Engineer: What surface of the target does this antibody Fv cover?

Analyst: A patch of helix and strand, mixing hydrophobic and charged side chains, on a stress-response A/B barrel domain-containing protein from leotiomyceta. All structures and outcomes here are computed, with nothing measured in a lab.

Engineer: The target sequence is: MTTTGVMHLVLFKLKDSLTEEQVKEFCDDMLALKSLCVHHETREPYIINSSGGRDNSPEGAQGGFTHGFVVEFSNEEQRDYYVFKDPAHQAFVKKNSPRFDDVRVLDYTKSVY

Our first template is: VH: QVQLQESGPGLVKPSETLSLTCTVSGFEKDMGYYHWVRQAPGKGLEWLGVIREYFKPHYNTPFTSRLTISVDTSKNQFSLKLSSVTAADTAVYYCARSLYQEIDHWGQGTLVTVSS VL: EIVLTQSPDFQSVTPKEKVTITCRASQSISKYLHWYQQKPDQSPKLLIKHASTLVSGIPSRFSGSGSGTDFTLTINSLEAEDAATYYCQQSLDRIRTFGQGTKLEIK

Structure prediction before any mutation:
Amino acid sequence: MTTTGVMHLVLFKLKDSLTEEQVKEFCDDMLALKSLCVHHETREPYIINSSGGRDNSPEGAQGGFTHGFVVEFSNEEQRDYYVFKDPAHQAFVKKNSPRFDDVRVLDYTKSVY
Amino acid sequence: QVQLQESGPGLVKPSETLSLTCTVSGFEKDMGYYHWVRQAPGKGLEWLGVIREYFKPHYNTPFTSRLTISVDTSKNQFSLKLSSVTAADTAVYYCARSLYQEIDHWGQGTLVTVSS
Amino acid sequence: EIVLTQSPDFQSVTPKEKVTITCRASQSISKYLHWYQQKPDQSPKLLIKHASTLVSGIPSRFSGSGSGTDFTLTINSLEAEDAATYYCQQSLDRIRTFGQGTKLEIK
């Protein structure tokens, strides 16, 4: 049992008015955070993994959300830094907030049920 | 340490809009949650709504048609507008902050009276 | 809407006694329950976070317990300064709610 990683699940409701290029830019910006987010104390990247994509759920239970992302952290402190303090994350939100109408977040620690 | 201070008119006429501002100081820049809570004289606490910078606000259900919460990031301020007020909106209004889930900082509160 | 119901609404108390205040949620809120103290003409003050974690600077006579739907705030040896109104508040939902309050008065 070598990891107690924290998974950060983020759903975005992107505006219907966005072009395909704007959607790609949003997604590229979101995925770039893995390299752009560095911890102020260690000065090292701290996101273990990141992935995401457009919703394709057939069940109709997505509640109008269009895109999902999963971001992996080593622990809660690094997740908290990302969410509340990281300047690259803050810049992403400032730049891209006109492009989404809503966000929904669910976090869990791996293997904690 | 974060400090919060409410400001705005203490008296508002019925049917007009109540407008308050919360100034946030002490100042680690963060993406915390900022709340408005009110308390009518002799009554309990009533949660009004919350905003996080750059995200849309969320309002308590009875207020969704009358309440607007917004942020001015350049001034470290967030504000409340409550339209079409009546005497029932007379209360002490608090601004507050939560970084995680618990409200960990409260303003001093400001009394707003709705009267002709 | 998650409704929080406190008990009792009012209690007259004697210094040094143990006091117990309860908060019941209309649905499970896990441990996302917080306790606040409000003295007359003052802002609320956070006492207990996440059901049972005592906030730094709060006297150890205060404690909290519970999870799910049933929560308790305990004052083990009441002091005169603890005369105040106490509120529980849930943070499971994006829309927060408070309990109706429990007022403690000194006999």

Numbering is sequential along each chain. Binder residues are marked VH or VL, and unmarked residues are the target's. Is VH E102->P + VL R94->N a weaker or stronger partner?

Analyst: Neither, by prediction, so the template stays. VL R94 gives up a salt bridge to D102 and a hydrogen bond to the V103 backbone, perhaps offset by less repulsion from R104. VH position 102 makes no lasting contact either way.

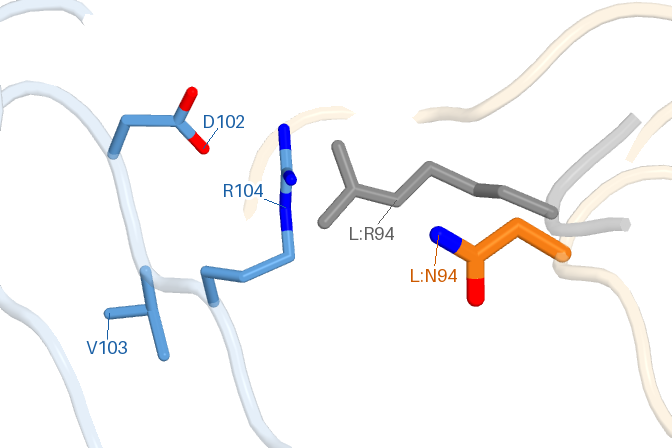
VL R94->N beside D102, V103 and R104, with the old side chain gray, the new one orange and target residues blue. Dashes in these pictures mark polar contacts in a single prediction; only those that persist from model to model count as bonds in the text.

Engineer: Does VH D30->G + VH Y54->K show enhanced affinity over the template?

Analyst: No, predicted affinity is greatly diminished. The mutations remove a salt bridge to K85 and a ring lying against V93 and K94. The mutant cannot be placed reliably, so its new contacts are unknown.

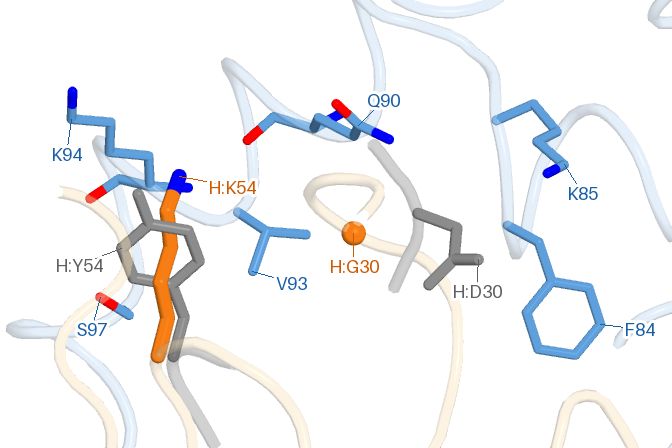
VH D30->G + VH Y54->K, overlaid on the template's pose near K85, V93 and K94.

Engineer: How would VH K56->H + VL R94->Q change the interaction?

Analyst: It would be expected to weaken it sharply, and no dependable binding mode emerges. Both original residues form salt bridges with D102, so losing the pair without compensation may be the problem.

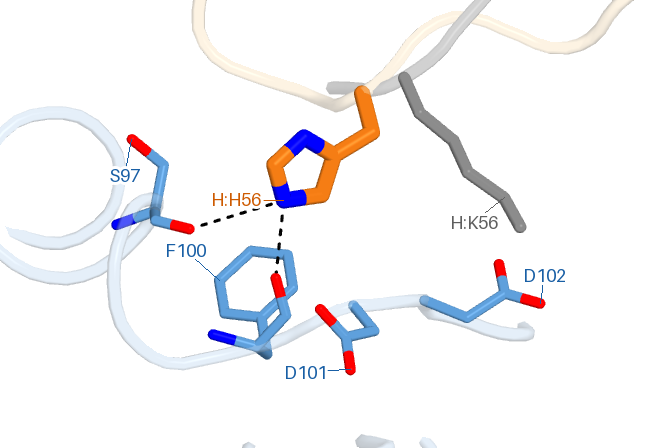
VH K56->H near F100, D101 and D102.

Engineer: Is VH F55->Y + VH Y100->W a weaker or stronger partner?

Analyst: Much weaker, the prediction suggests, with its placement uncertain. VH F55 sits against V93, F100 and V103, while VH Y100 touches F84 and hydrogen-bonds to D80. Either larger replacement might fit poorly.

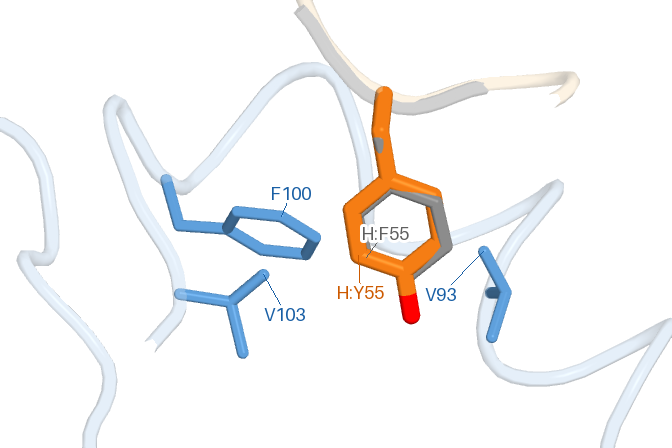
VH F55->Y beside V93, F100 and V103.

Engineer: Does VH E53->L + VH Y100->K enhance affinity?

Analyst: Yes, predicted affinity rises, and this becomes the template. VH K100 replaces the hydrogen bond to D80 with a salt bridge and still touches F84. VH L53 grazes V93, where glutamate had no stable contact, and VH M31 gains packing against F84. Better matching of both charge and hydrophobicity may contribute.

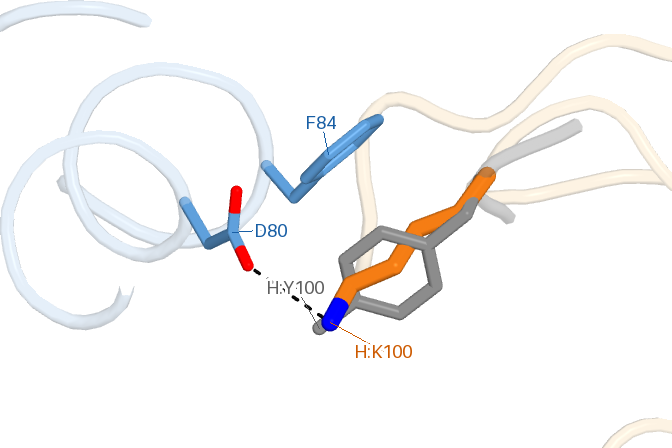
VH Y100->K beside D80 and F84.

Engineer: How would VH D30->F + VH F55->L change binding?

Analyst: It would weaken it, as modelled. VH F30 loses the K85 contact, and VH L55 keeps F100 but no longer reaches V93 or V103. VH M31 also loses its backbone hydrogen bond to F84, so both loops seem to loosen.

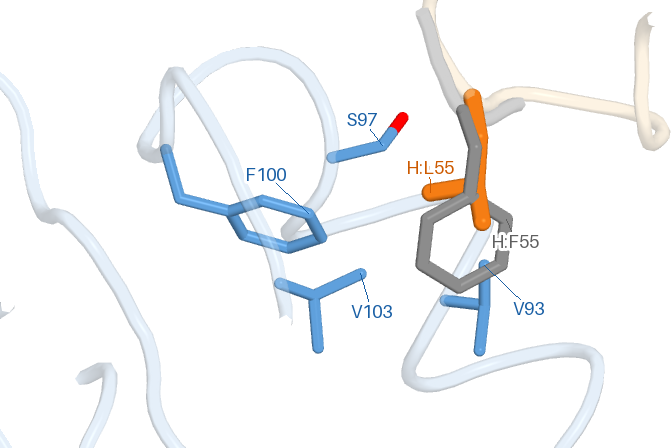
VH F55->L near V93, F100 and V103.

Engineer: Is VH L99->K + VL D93->N weaker or stronger?

Analyst: Apparently neither in predicted binding, so the template stands. The lysine still rests on F84 but brings positive charge near K85. The VL mutation reduces a salt bridge with R104 to a glancing contact.

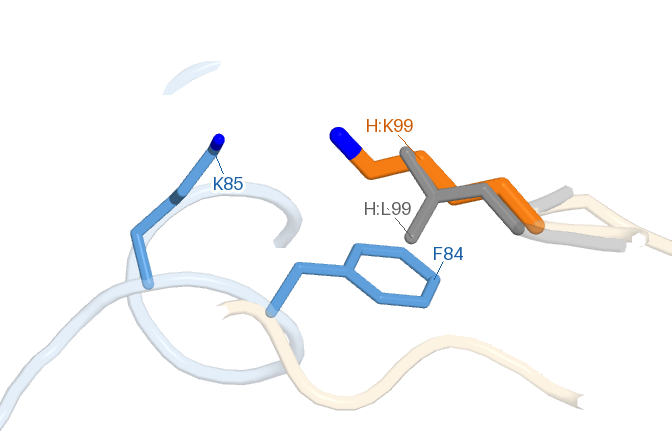
VH L99->K beside F84 and K85.

Engineer: Does VH R52->F + VH H58->K improve affinity?

Analyst: No, computed affinity falls steeply. The phenylalanine trades a hydrogen bond to the V83 backbone for packing against V83 and F84, and the lysine gains a salt bridge to D102. These contacts don't explain the drop.

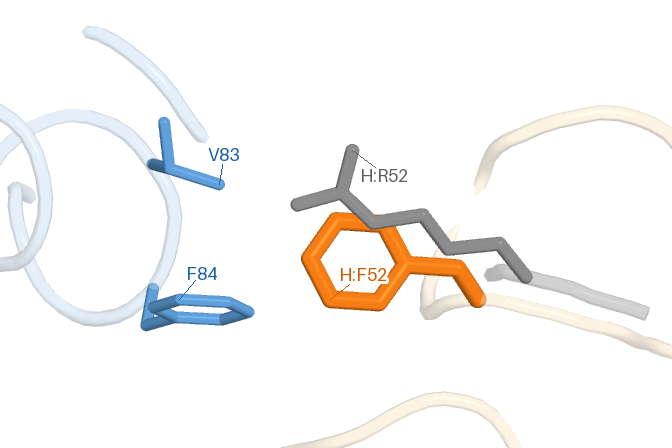
VH R52->F beside V83 and F84.

Engineer: What would VH R52->N + VH K56->L do to the interaction?

Analyst: It is predicted to strengthen it, making this the template. VH N52 loses the V83 hydrogen bond. VH L56 gives up a salt bridge, to D101 in the outgoing template, but escapes the like charge of K15 and lies along F100, D101, D102 and V103. VH L53 gains F84, and VH Y54 shifts from K94 and S97 toward F100 and V103. Broader nonpolar packing plausibly outweighs the lost polar bonds.

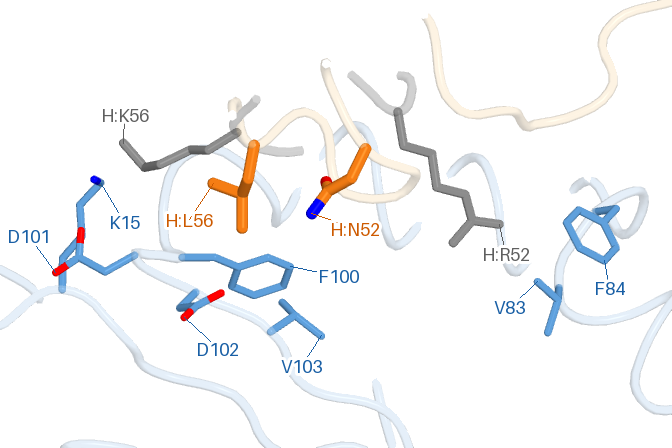
VH R52->N + VH K56->L with K15, V83 and F100 through V103.

Engineer: Is VH Y54->M + VH K100->R a weaker or stronger partner?

Analyst: Weaker, according to the prediction. Methionine keeps the tyrosine's contacts with V93, F100 and V103 but misses V105. Arginine preserves the D80 salt bridge and F84 contact, so suspicion falls on the missing ring.

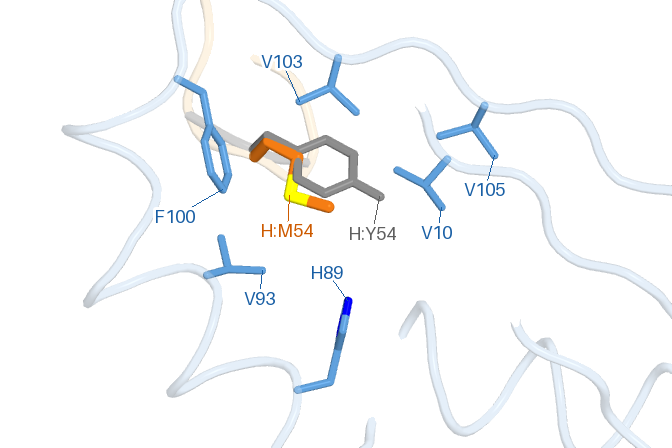
VH Y54->M among V93, F100, V103 and V105.

Engineer: Does VH D30->S + VH L56->V show enhanced affinity?

Analyst: No, predicted affinity is comparable, and neither mutation is kept. Serine touches K85 without the salt bridge, while the shorter valine retains F100 and D102 but loses D101 and V103. Those losses appear tolerable.

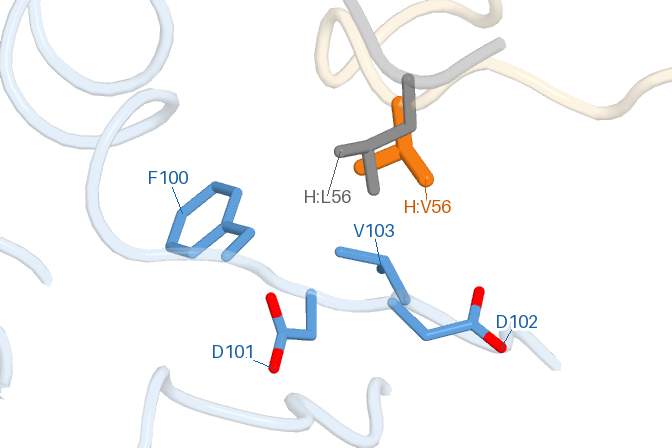
VH L56->V along F100, D101, D102 and V103.

Engineer: How would VH K29->T + VH M31->L change binding?

Analyst: It likely wouldn't, as computed, so the template holds. VH position 29 only brushes the target either way. VH L31 keeps Q90 but loses both packing and the backbone hydrogen bond with F84, apparently at little cost.

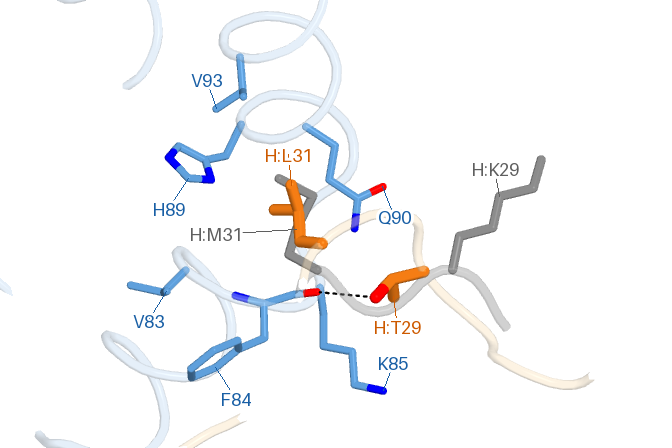
VH K29->T + VH M31->L near F84, K85 and Q90.

Engineer: Is VH M31->W + VH F55->Y weaker or stronger?

Analyst: Predicted binding is about level, leaving the template unchanged. Tryptophan covers F84 and Q90 without the backbone hydrogen bond, and tyrosine keeps K94 and S97 while losing V93. This template seems to have room for both rings.

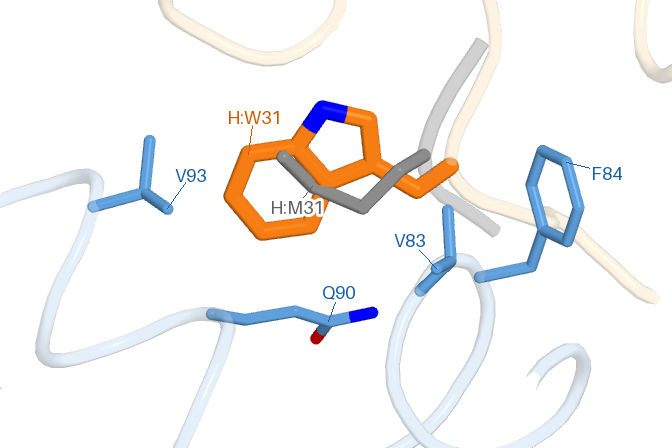
VH M31->W beside F84 and Q90.

Engineer: Does VH L53->Y + VH L99->G raise affinity?

Analyst: No, modelled affinity is far lower. Both leucines press against F84, whereas the tyrosine lies against V83 and H89 and the glycine hardly reaches F84. VH Y54 also loses V105. Uncovering F84 and disturbing the neighbouring packing could both matter.

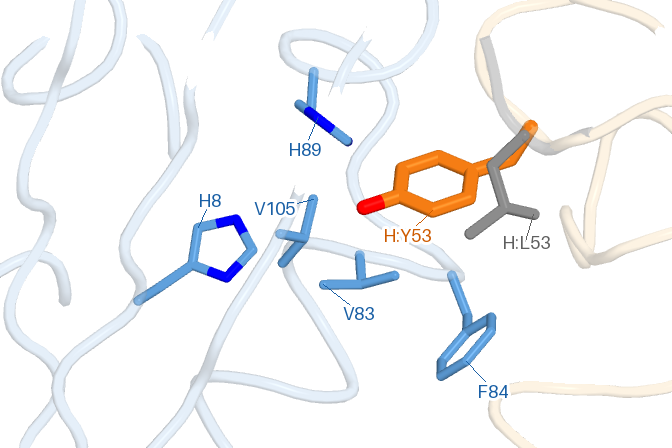
VH L53->Y near V83, F84 and H89.

Engineer: How would VH M31->I + VH Y54->M affect the interaction?

Analyst: It would weaken it greatly, by prediction. VH M54 again misses V105, while VH I31 still touches F84 but loses Q90 and the backbone hydrogen bond. Isoleucine's branch near the backbone may compound the loss of the ring.

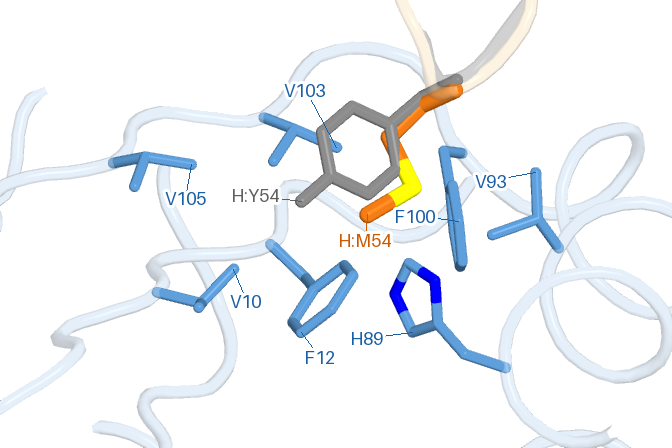
VH Y54->M amid V93, F100, V103 and V105.

Engineer: Is VH Y54->L + VH L56->H a weaker or stronger partner?

Analyst: Far weaker, the prediction indicates. VH L54 keeps V93, F100 and V103 but falls short of V105. Histidine hydrogen-bonds to the D101 backbone yet gives up F100, D102 and V103, probably a poor exchange.

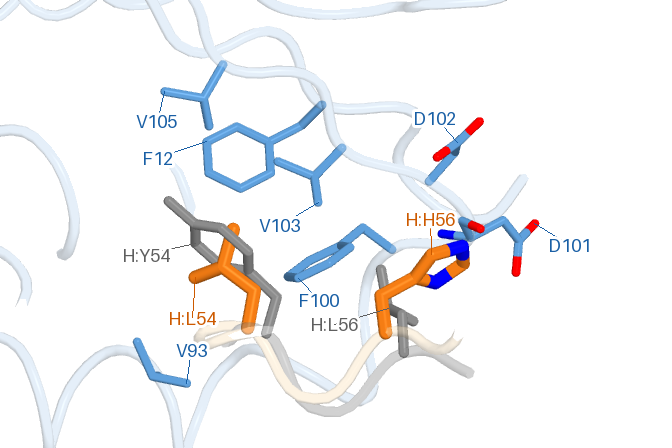
VH Y54->L + VH L56->H with V93, F100 through V103, and V105.

Engineer: Does VH K29->I + VH L53->I enhance affinity?

Analyst: No, computed affinity is diminished. VH I29 loses faint contacts with F84 and Q90. VH I53 leaves F84 and only skims V83 and V93, while VH F55 loses V93. Side-chain shape may matter here as well as hydrophobicity.

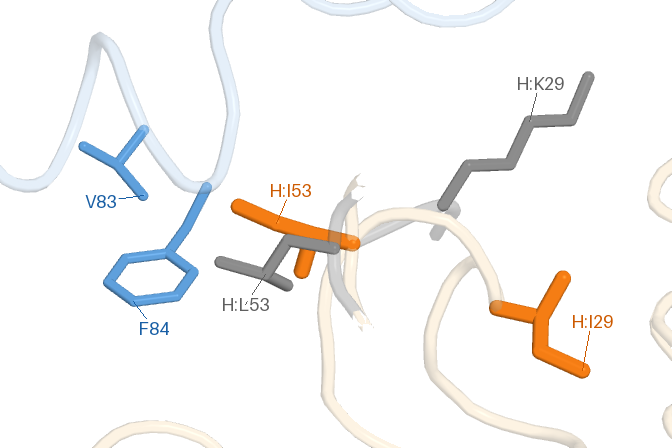
VH K29->I + VH L53->I near V83 and F84.

Engineer: Which design comes out best overall?

Analyst: The template carrying VH R52->N + VH E53->L + VH K56->L + VH Y100->K. Its interface is confidently modelled, and its predicted binding is far better than the starting design's.

Its sequence is: VH: QVQLQESGPGLVKPSETLSLTCTVSGFEKDMGYYHWVRQAPGKGLEWLGVINLYFLPHYNTPFTSRLTISVDTSKNQFSLKLSSVTAADTAVYYCARSLKQEIDHWGQGTLVTVSS VL: EIVLTQSPDFQSVTPKEKVTITCRASQSISKYLHWYQQKPDQSPKLLIKHASTLVSGIPSRFSGSGSGTDFTLTINSLEAEDAATYYCQQSLDRIRTFGQGTKLEIK

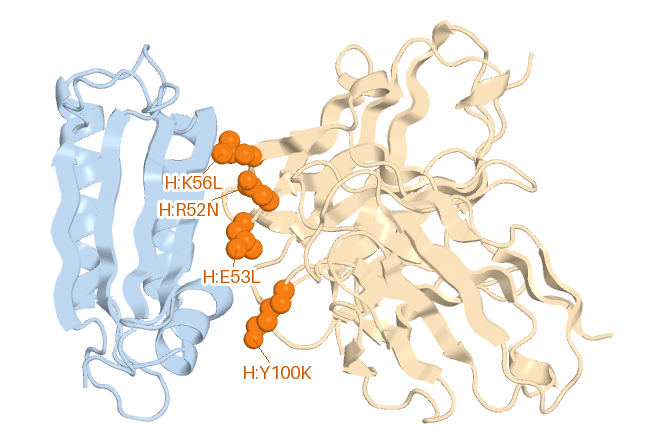
The whole final complex, with the target pale blue, the binder pale orange and side chains that differ from the start as orange spheres.

Engineer: What does this target want from a binder?

Analyst: The predictions favor hydrophobic packing flanked by complementary charges, though paired mutations leave individual credit uncertain. They favor leucines at VH 53 and VH 99 against F84, tyrosine at VH 54 reaching V105, an aromatic at VH 55 beside K94 and S97, and leucine or valine at VH 56 against F100 and D102. VH K100 pairs with D80, and VL R94 with D102.

There is latitude too: VH 30 accepts serine, VH 31 leucine or tryptophan, and VH 99 a lysine that still covers F84. The predictions argue against replacing the VH Y54 ring, pulling VH 53 or VH 99 away from F84, and mutants with phenylalanine at VH 52 or histidine at VH 56.